The target is a NUDIX hydrolase from Rhodococcus, possibly a single domain of the protein. Its site combines several strands with neighboring loops and offers a mixture of hydrophobic, charged and glycine-rich surfaces.

Target sequence: MALMRLRHSARGLVVDDQSRLLLYRYIAPGGGLTVWCPPGGGLEGDETPPEALARELDEEIGLRDYGAATHVWHEEIHDPTILPGWDGAINDYFLVPVAAAFEPCGSLGREALAAELVEHFEWWSVDRLLSHNGREVFGPRDLPDRFVRLVKDGPSSAPDRFVRSP

The starting design, a 66-residue minibinder: MSEENKQIKEIIEDFLTSSMKYFKEKGITDWDEIYRFFNLILVDYTADNSELRKYHEELFEKLKEE

Predicted structure:
Amino acid sequence: MALMRLRHSARGLVVDDQSRLLLYRYIAPGGGLTVWCPPGGGLEGDETPPEALARELDEEIGLRDYGAATHVWHEEIHDPTILPGWDGAINDYFLVPVAAAFEPCGSLGREALAAELVEHFEWWSVDRLLSHNGREVFGPRDLPDRFVRLVKDGPSSAPDRFVRSP
Amino acid sequence: MSEENKQIKEIIEDFLTSSMKYFKEKGITDWDEIYRFFNLILVDYTADNSELRKYHEELFEKLKEE
Repeated sequence: MALMRLRHSARGLVVDDQSRLLLYRYIAPGGGLTVWCPPGGGLEGDETPPEALARELDEEIGLRDYGAATHVWHEEIHDPTILPGWDGAINDYFLVPVAAAFEPCGSLGREALAAELVEHFEWWSVDRLLSHNGREVFGPRDLPDRFVRLVKDGPSSAPDRFVRSP
Repeated sequence: MSEENKQIKEIIEDFLTSSMKYFKEKGITDWDEIYRFFNLILVDYTADNSELRKYHEELFEKLKEE
């Protein structure tokens, strides 16, 4: 059986000194649904996931010179319908503590369709994540519960692993 | 659960309706690319849930033809 070809992305769970999580959103003009995701993107060339993370955080939010980035979640999506020329995706999530909240400076214009939807960053407190209304969607879907658990318990000895298929 | 799926179907319907109306108004009509983009956004709801995946597919086709 041929090896599946999964598009690999690295994403940052950027967390300030008050346990607030930095997320960006998509919203169509006049639309009611918002989709919230951590910053990050696909690996390029021969990059390792930490190298891609560093590049993406610099490009998207102007974040450099952060300390350790801890690999906390590994997600595989086995679905050939989501990315042209791929059998699915890998998303590796890294916990990135920062000394204080900051105003992100960068660009999220990665895909043409994403550029058509309004984008901006917000710092989400744990309380806001736990009380979000039913019209907010997160990538990953259970991001609020996973993140709250991560803040409470800290990272496991190895990344939590998740596999999704149609 | 059936009740949770009903709520998620409402979310999917709101998102597709508003986004596809916007794309049509802008003349953005590469429906294969748009469908894949929606799949990526909604994957956590439609993966491992054939009812929601089928609902998304059927609703997208309906709205595309309108």

All structures and outcomes here come from computation, not from experiment. Each mutant is compared with the working design, the best one so far. At first that is the starting design, which cannot be placed reliably on the target, so its residues have no known partners.

## R53D

R53D reverses a charge in the binder's third helix, where the arginine has no established contact. Is there any binding benefit? None: it is a predicted liability. The mutant cannot be placed reliably either, so contacts offer no explanation, and R53 stays.

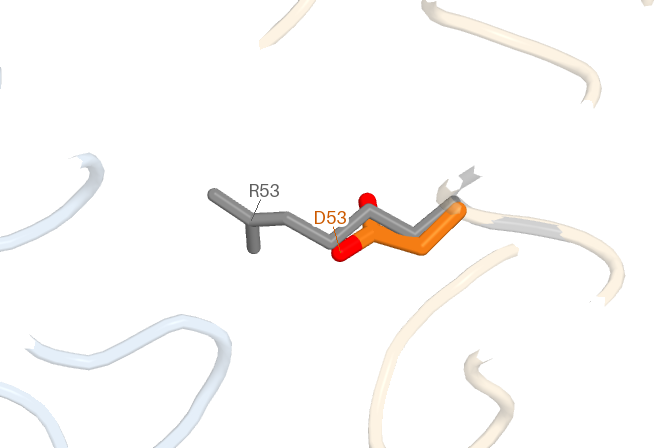
R53D, with the old binder laid onto the new pose, in a scheme of gray for the old side chain, orange for the new and blue for target residues, though none is near enough to draw here. Each close-up shows one of several predicted models, with close polar atoms joined by dashes; the discussion ignores those that don't recur across predictions.

## I28L

I28L rearranges the branching of a binder loop residue with no known partner. Which way does binding move? No directional change is predicted. The pose remains uncertain, and the similarity of the two side chains may explain the tie. The working design keeps I28.

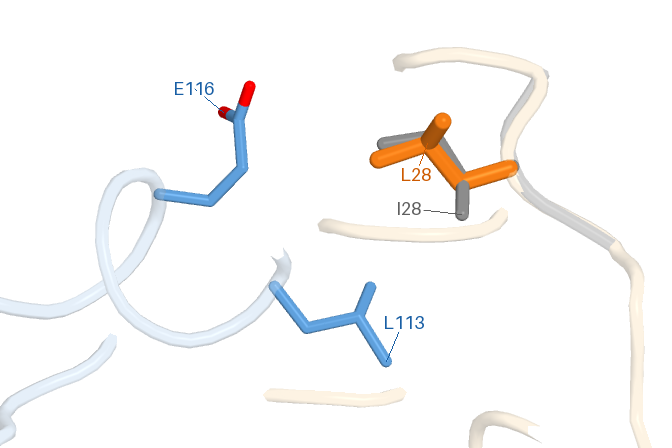
I28L near target L113 and E116, with the old binder laid onto the new pose.

## N39V

N39V puts a hydrophobic group in place of an amide in the binder's second helix, again with no contact to go on. Does it improve binding? No, predicted binding gets worse, and N39 stays. No dependable interface emerges, though valine's modest liking for helices could play a part.

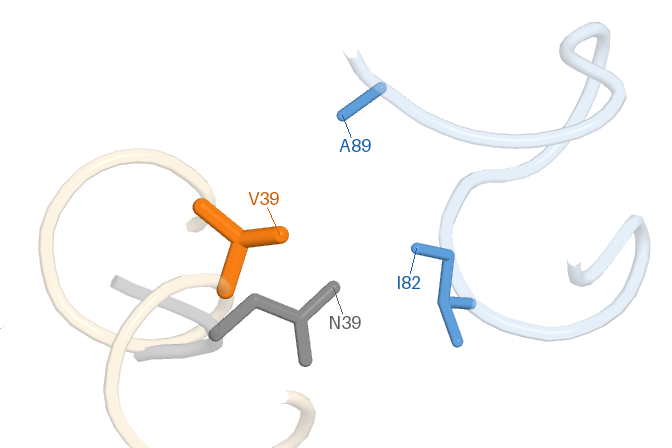
N39V near target I82 and A89, with the old binder laid onto the new pose.

## I8L+R53F

I8L+R53F pairs a conservative replacement in the first helix with an aromatic ring in the third. Neither old residue has a known partner. Is this a stronger or weaker binder? Weaker, by prediction, and it is set aside. Both mutants lacking R53 fare worse, but the unsettled pose and the accompanying I8L leave the cause open.

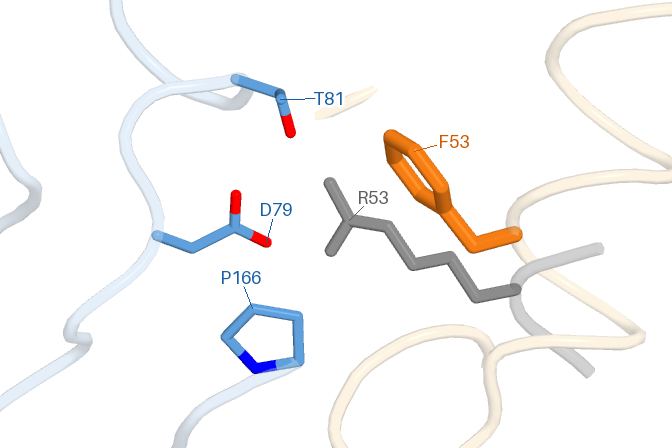
R53F with target D79, T81 and P166.

## I41K

I41K brings a positive charge to a hydrophobic position of unknown role in the second helix. Does binding survive intact? No, it is expected to weaken, so I41 is retained. There is still no trustworthy pose, but lysine would be costly if this position needs to be buried.

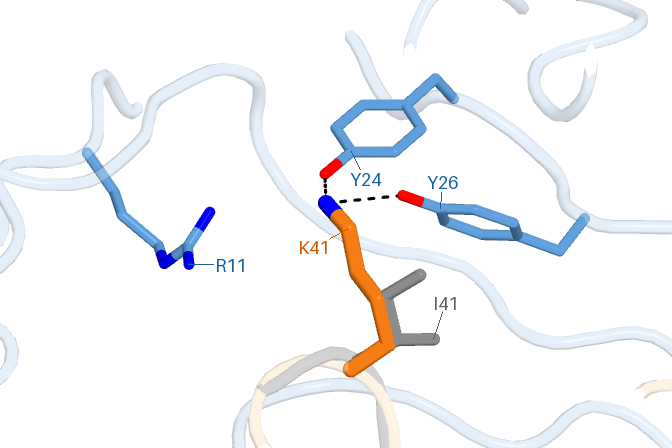
I41K near target R11, Y24 and Y26, with the old binder laid onto the new pose.

## D44W+A47Q

D44W+A47Q enlarges two second-helix residues, neither with defined contacts, and removes a negative charge. Does binding gain anything? No, the pair is a computed liability and is dropped. The mutant's placement is doubtful, and the effects of the two replacements cannot be separated.

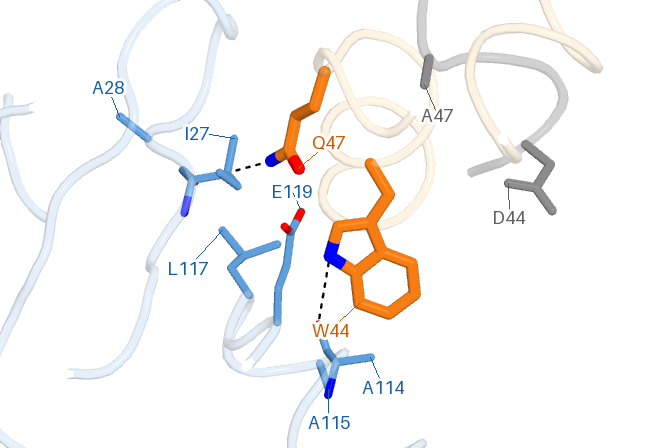
D44W+A47Q near target I27, A28, A114, A115, L117 and E119, with the old binder laid onto the new pose.

## Y22V+E33I

Y22V+E33I removes a ring from the first helix and a charge from the second, both without known partners. In which direction does binding go? Downward in the model, so neither is kept. No reliable contacts appear to tell us which replacement matters.

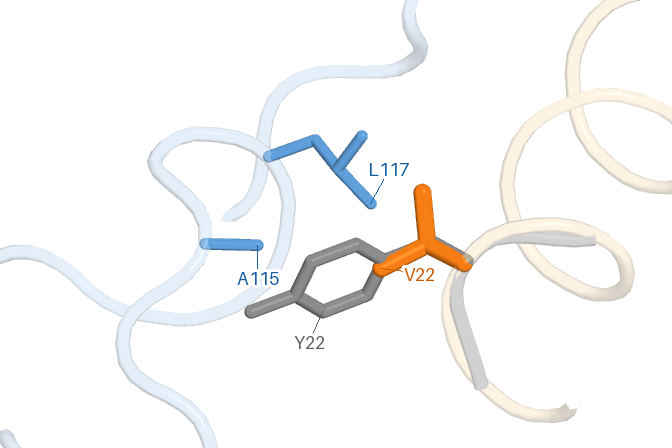
Y22V near target A115 and L117, with the old binder laid onto the new pose.

## I28V+D44N

I28V+D44N shortens the binder's loop isoleucine and neutralizes its second-helix aspartate, neither yet tied to a target residue. Does this help binding? No, the prediction worsens and the pair is discarded. Losing the charge at 44 is a possible cause, but the pose is uncertain and I28V could contribute.

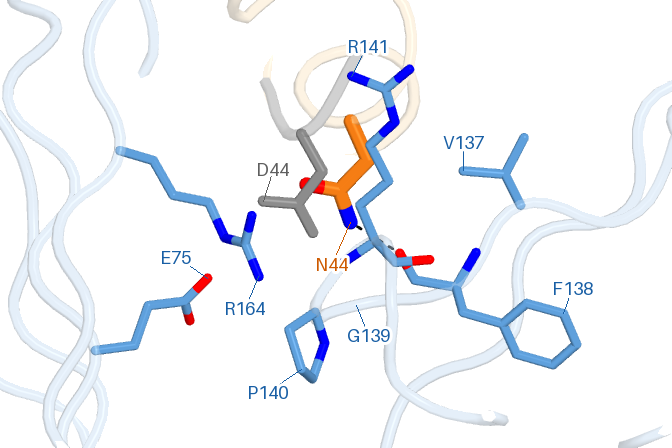
D44N with target E75, V137, F138, G139, P140, R141 and R164.

## E13K+N39T

E13K+N39T reverses a first-helix charge and shortens a polar residue in the second helix, with no known contacts at stake. Stronger or weaker than the working design? The computed answer is weaker, and neither is adopted. Like valine, threonine branches close to the backbone and may suit this helix poorly, though E13K and the unresolved pose cloud that inference.

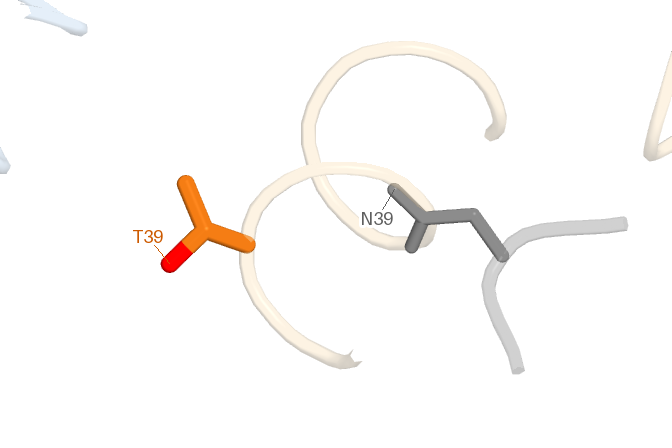
N39T, with the old binder laid onto the new pose and no target residue near enough to draw.

## D14E+F23W

D14E+F23W enlarges two first-helix residues whose partners are unknown. Does binding come through intact? Yes, it is predicted to be about the same, though still without a credible pose. Preserving the acidic and aromatic character may be why so little changes. The working design stays as it is.

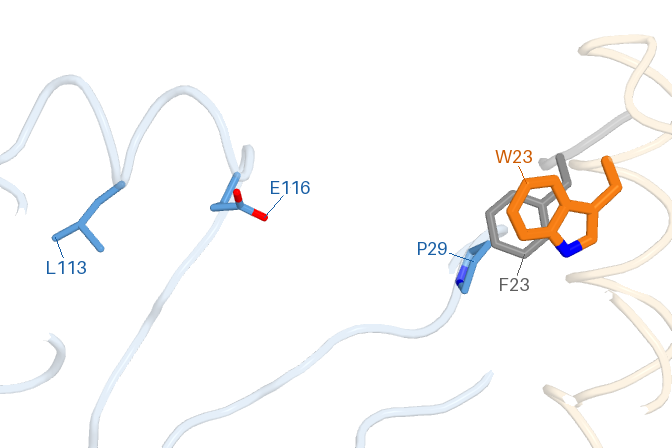
F23W with target P29, L113 and E116.

## D44Y

D44Y changes only the second-helix aspartate, still without an assigned partner, to an aromatic residue. Any benefit to binding? None; the model treats it as a liability, and D44 stays. Contacts cannot explain this, but the single replacement suggests that the aspartate's charge or small size matters.

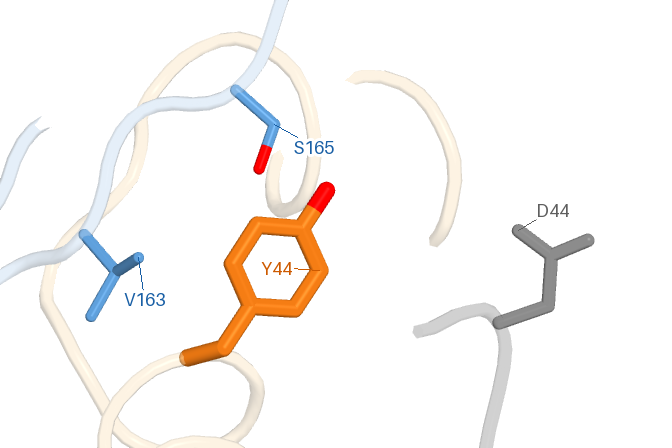
D44Y near target V163 and S165, with the old binder laid onto the new pose.

## D48N

D48N neutralizes an aspartate with no known contact in the loop after the binder's second helix. Which way does binding shift? Predicted binding deteriorates, so D48 is kept. The pose stays ambiguous, but since the shape hardly changes, the lost charge is a reasonable suspect.

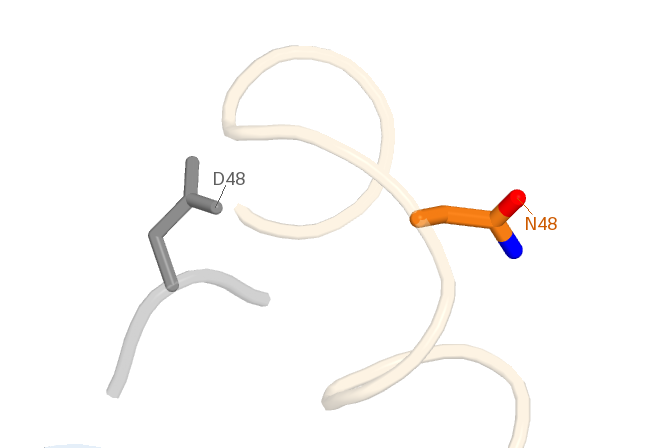
D48N, with the old binder laid onto the new pose and no target residue near enough to draw.

## K26W

K26W exchanges a flexible, charged first-helix residue, with no defined partner, for a large ring. Does it improve binding? No, binding is modelled as worse, and K26 remains. The tryptophan finds no dependable contact, and the reason for the decline is unclear.

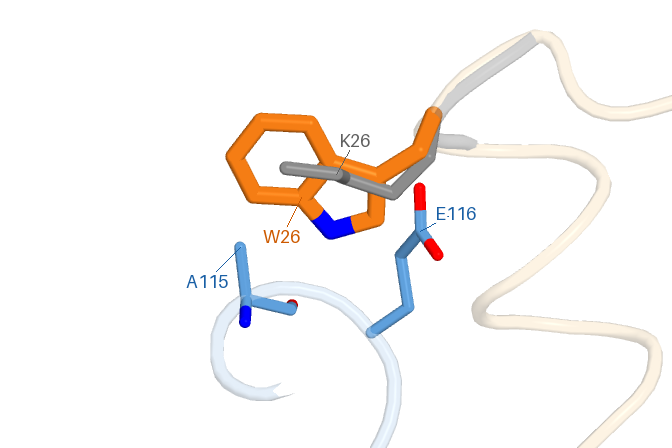
K26W near target A115 and E116, with the old binder laid onto the new pose.

## A47I

A47I adds hydrophobic bulk at the end of the second helix, where alanine has no established contact. Is the mutant stronger or weaker? It is predicted to be stronger, and it becomes the working design.

The binder now has a credible pose, with I47 resting against target D79, R164, S165 and P166. Isoleucine probably reaches the proline ring and the nonpolar parts of its neighbors better than alanine can, helping to fix the helix in place. Because this is a single replacement, the credit belongs to it.

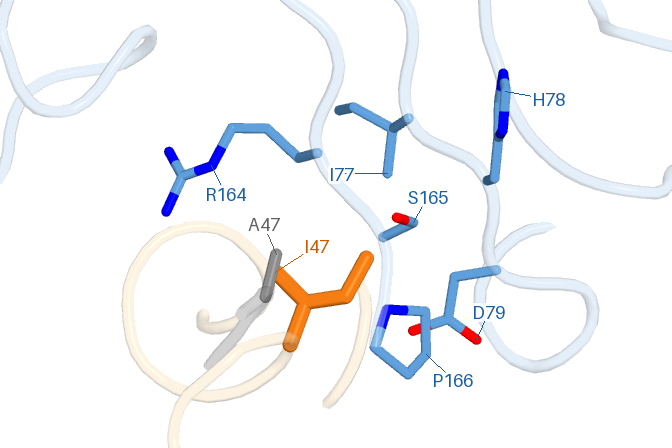
A47I with target I77, H78, D79, R164, S165 and P166.

## L40V+D44Q

L40V+D44Q alters two second-helix residues. In the working design, L40 lies against target I82. Binder D44 forms a salt bridge with target R164, leans on R141 and hydrogen-bonds to that residue's backbone, while its own backbone hydrogen-bonds to both arginines. It also sits close to the like charge of target E75.

Does binding survive intact? No, it is predicted to weaken greatly, and the pair is rejected. The reliable pose disappears. Glutamine cannot form the salt bridge, and the shorter valine may fail to reach target I82. Either could be responsible, although every mutant that gives up D44 fares worse, which suggests the carboxylate is worth having despite the nearby glutamate.

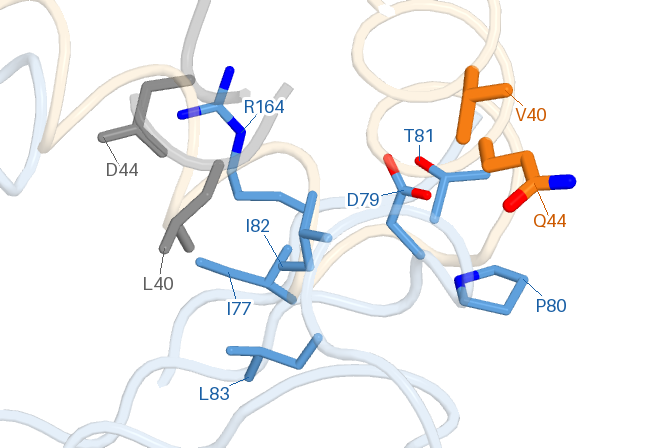
L40V+D44Q near target I77, D79, P80, T81, I82, L83 and R164, with the mutant laid onto the earlier design's pose.

## S19D+Y45F

S19D+Y45F adds a charge to the first helix and removes a hydroxyl from the second. Binder S19 only grazes target A28 and P29, while Y45 lies against target V137 and R141. Is there a binding benefit? Yes, a large predicted one, and both replacements join A47I in the working design.

D19 nestles against target A28, P29 and G30 and hydrogen-bonds to the backbone of G30 and G32. Glycines leave their backbone NH groups accessible, which plausibly suits a carboxylate. Binder F45 keeps the tyrosine's partners, so the hydroxyl seems unnecessary for those contacts.

Elsewhere, binder I11 meets target V137, F15 meets target G32, and Y22 meets target G30, while binder Y22, F23 and I28 lose touch with target E116. The first helix appears to settle differently. The new hydrogen bonds are an attractive explanation for the gain, but neither replacement is tested alone.

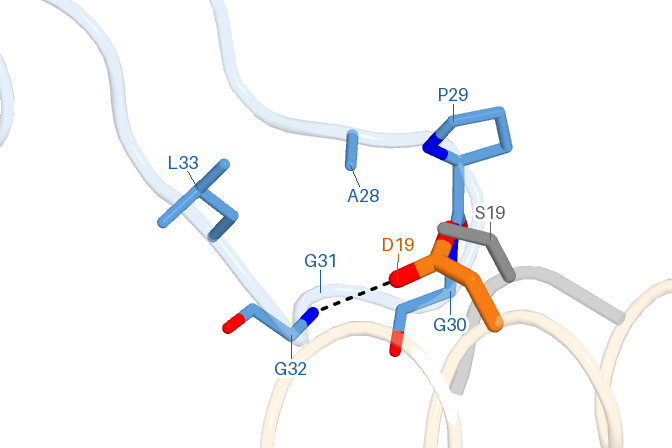
S19D with target A28, P29, G30, G31, G32 and L33.

## F37Y+D48E

F37Y+D48E adds a hydroxyl to binder F37, a second-helix residue that rests on target P29, and lengthens binder D48, the loop residue that forms a salt bridge with target R164. In which direction does binding move? Neither way, by prediction, so the working design is unchanged.

Y37 trades the proline contact for a hydrogen bond to target Y26. E48 loses the salt bridge and merely brushes target V163, R164 and S165. Binder S18 gains contact with target G30 and V43 with target I77, while F15 leaves target G32 and D19 no longer presses against target A28 and G30. These gains and losses may roughly cancel.

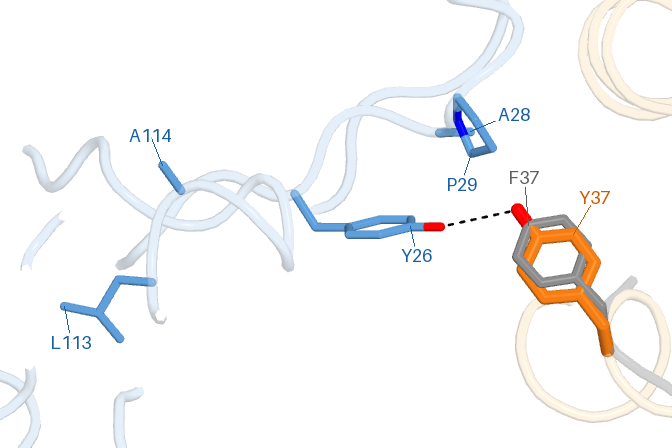
F37Y with target Y26, A28, P29, L113 and A114.

## What this target wants

The best design carries S19D+Y45F+A47I. It is predicted to bind far better than the start, and its modelled interface is well defined.

Final sequence: MSEENKQIKEIIEDFLTSDMKYFKEKGITDWDEIYRFFNLILVDFTIDNSELRKYHEELFEKLKEE

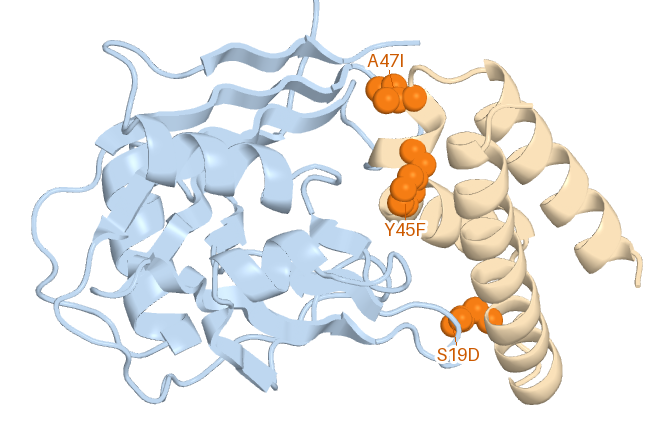
The whole final complex, with the target pale blue, the binder pale orange and the side chains that differ from the start as orange spheres.

The predictions favor a binder that holds this site with its first two helices. In the second helix, the clearest preference is for a sizable hydrophobic side chain at 47, against target R164, S165 and P166. Other nonpolar contacts run along that helix: F37 with target P29, L40 with target I82 and L83, I41 with target Y26, V43 with target D79 and I82, and F45 with target V137 and R141. Binder N39 adds a hydrogen bond to target T81, and R36 rests on target P84.

In the first helix, the models favor aspartate at 19, adopted together with F45, to engage the backbone of the target's glycine-rich loop. Binder F15 and Y22 flank it on that loop, and I11 covers target V137.

Acidic residues meet the target's arginines: binder D44 and D48 pair with R164, E4 with R141, and D14 with R135. The predictions argue against removing the charge at 44 or 48, putting lysine at 41, or putting valine or threonine at 39, though most of that evidence comes from designs with uncertain poses. They argue most sharply against shortening L40 and neutralizing D44 together.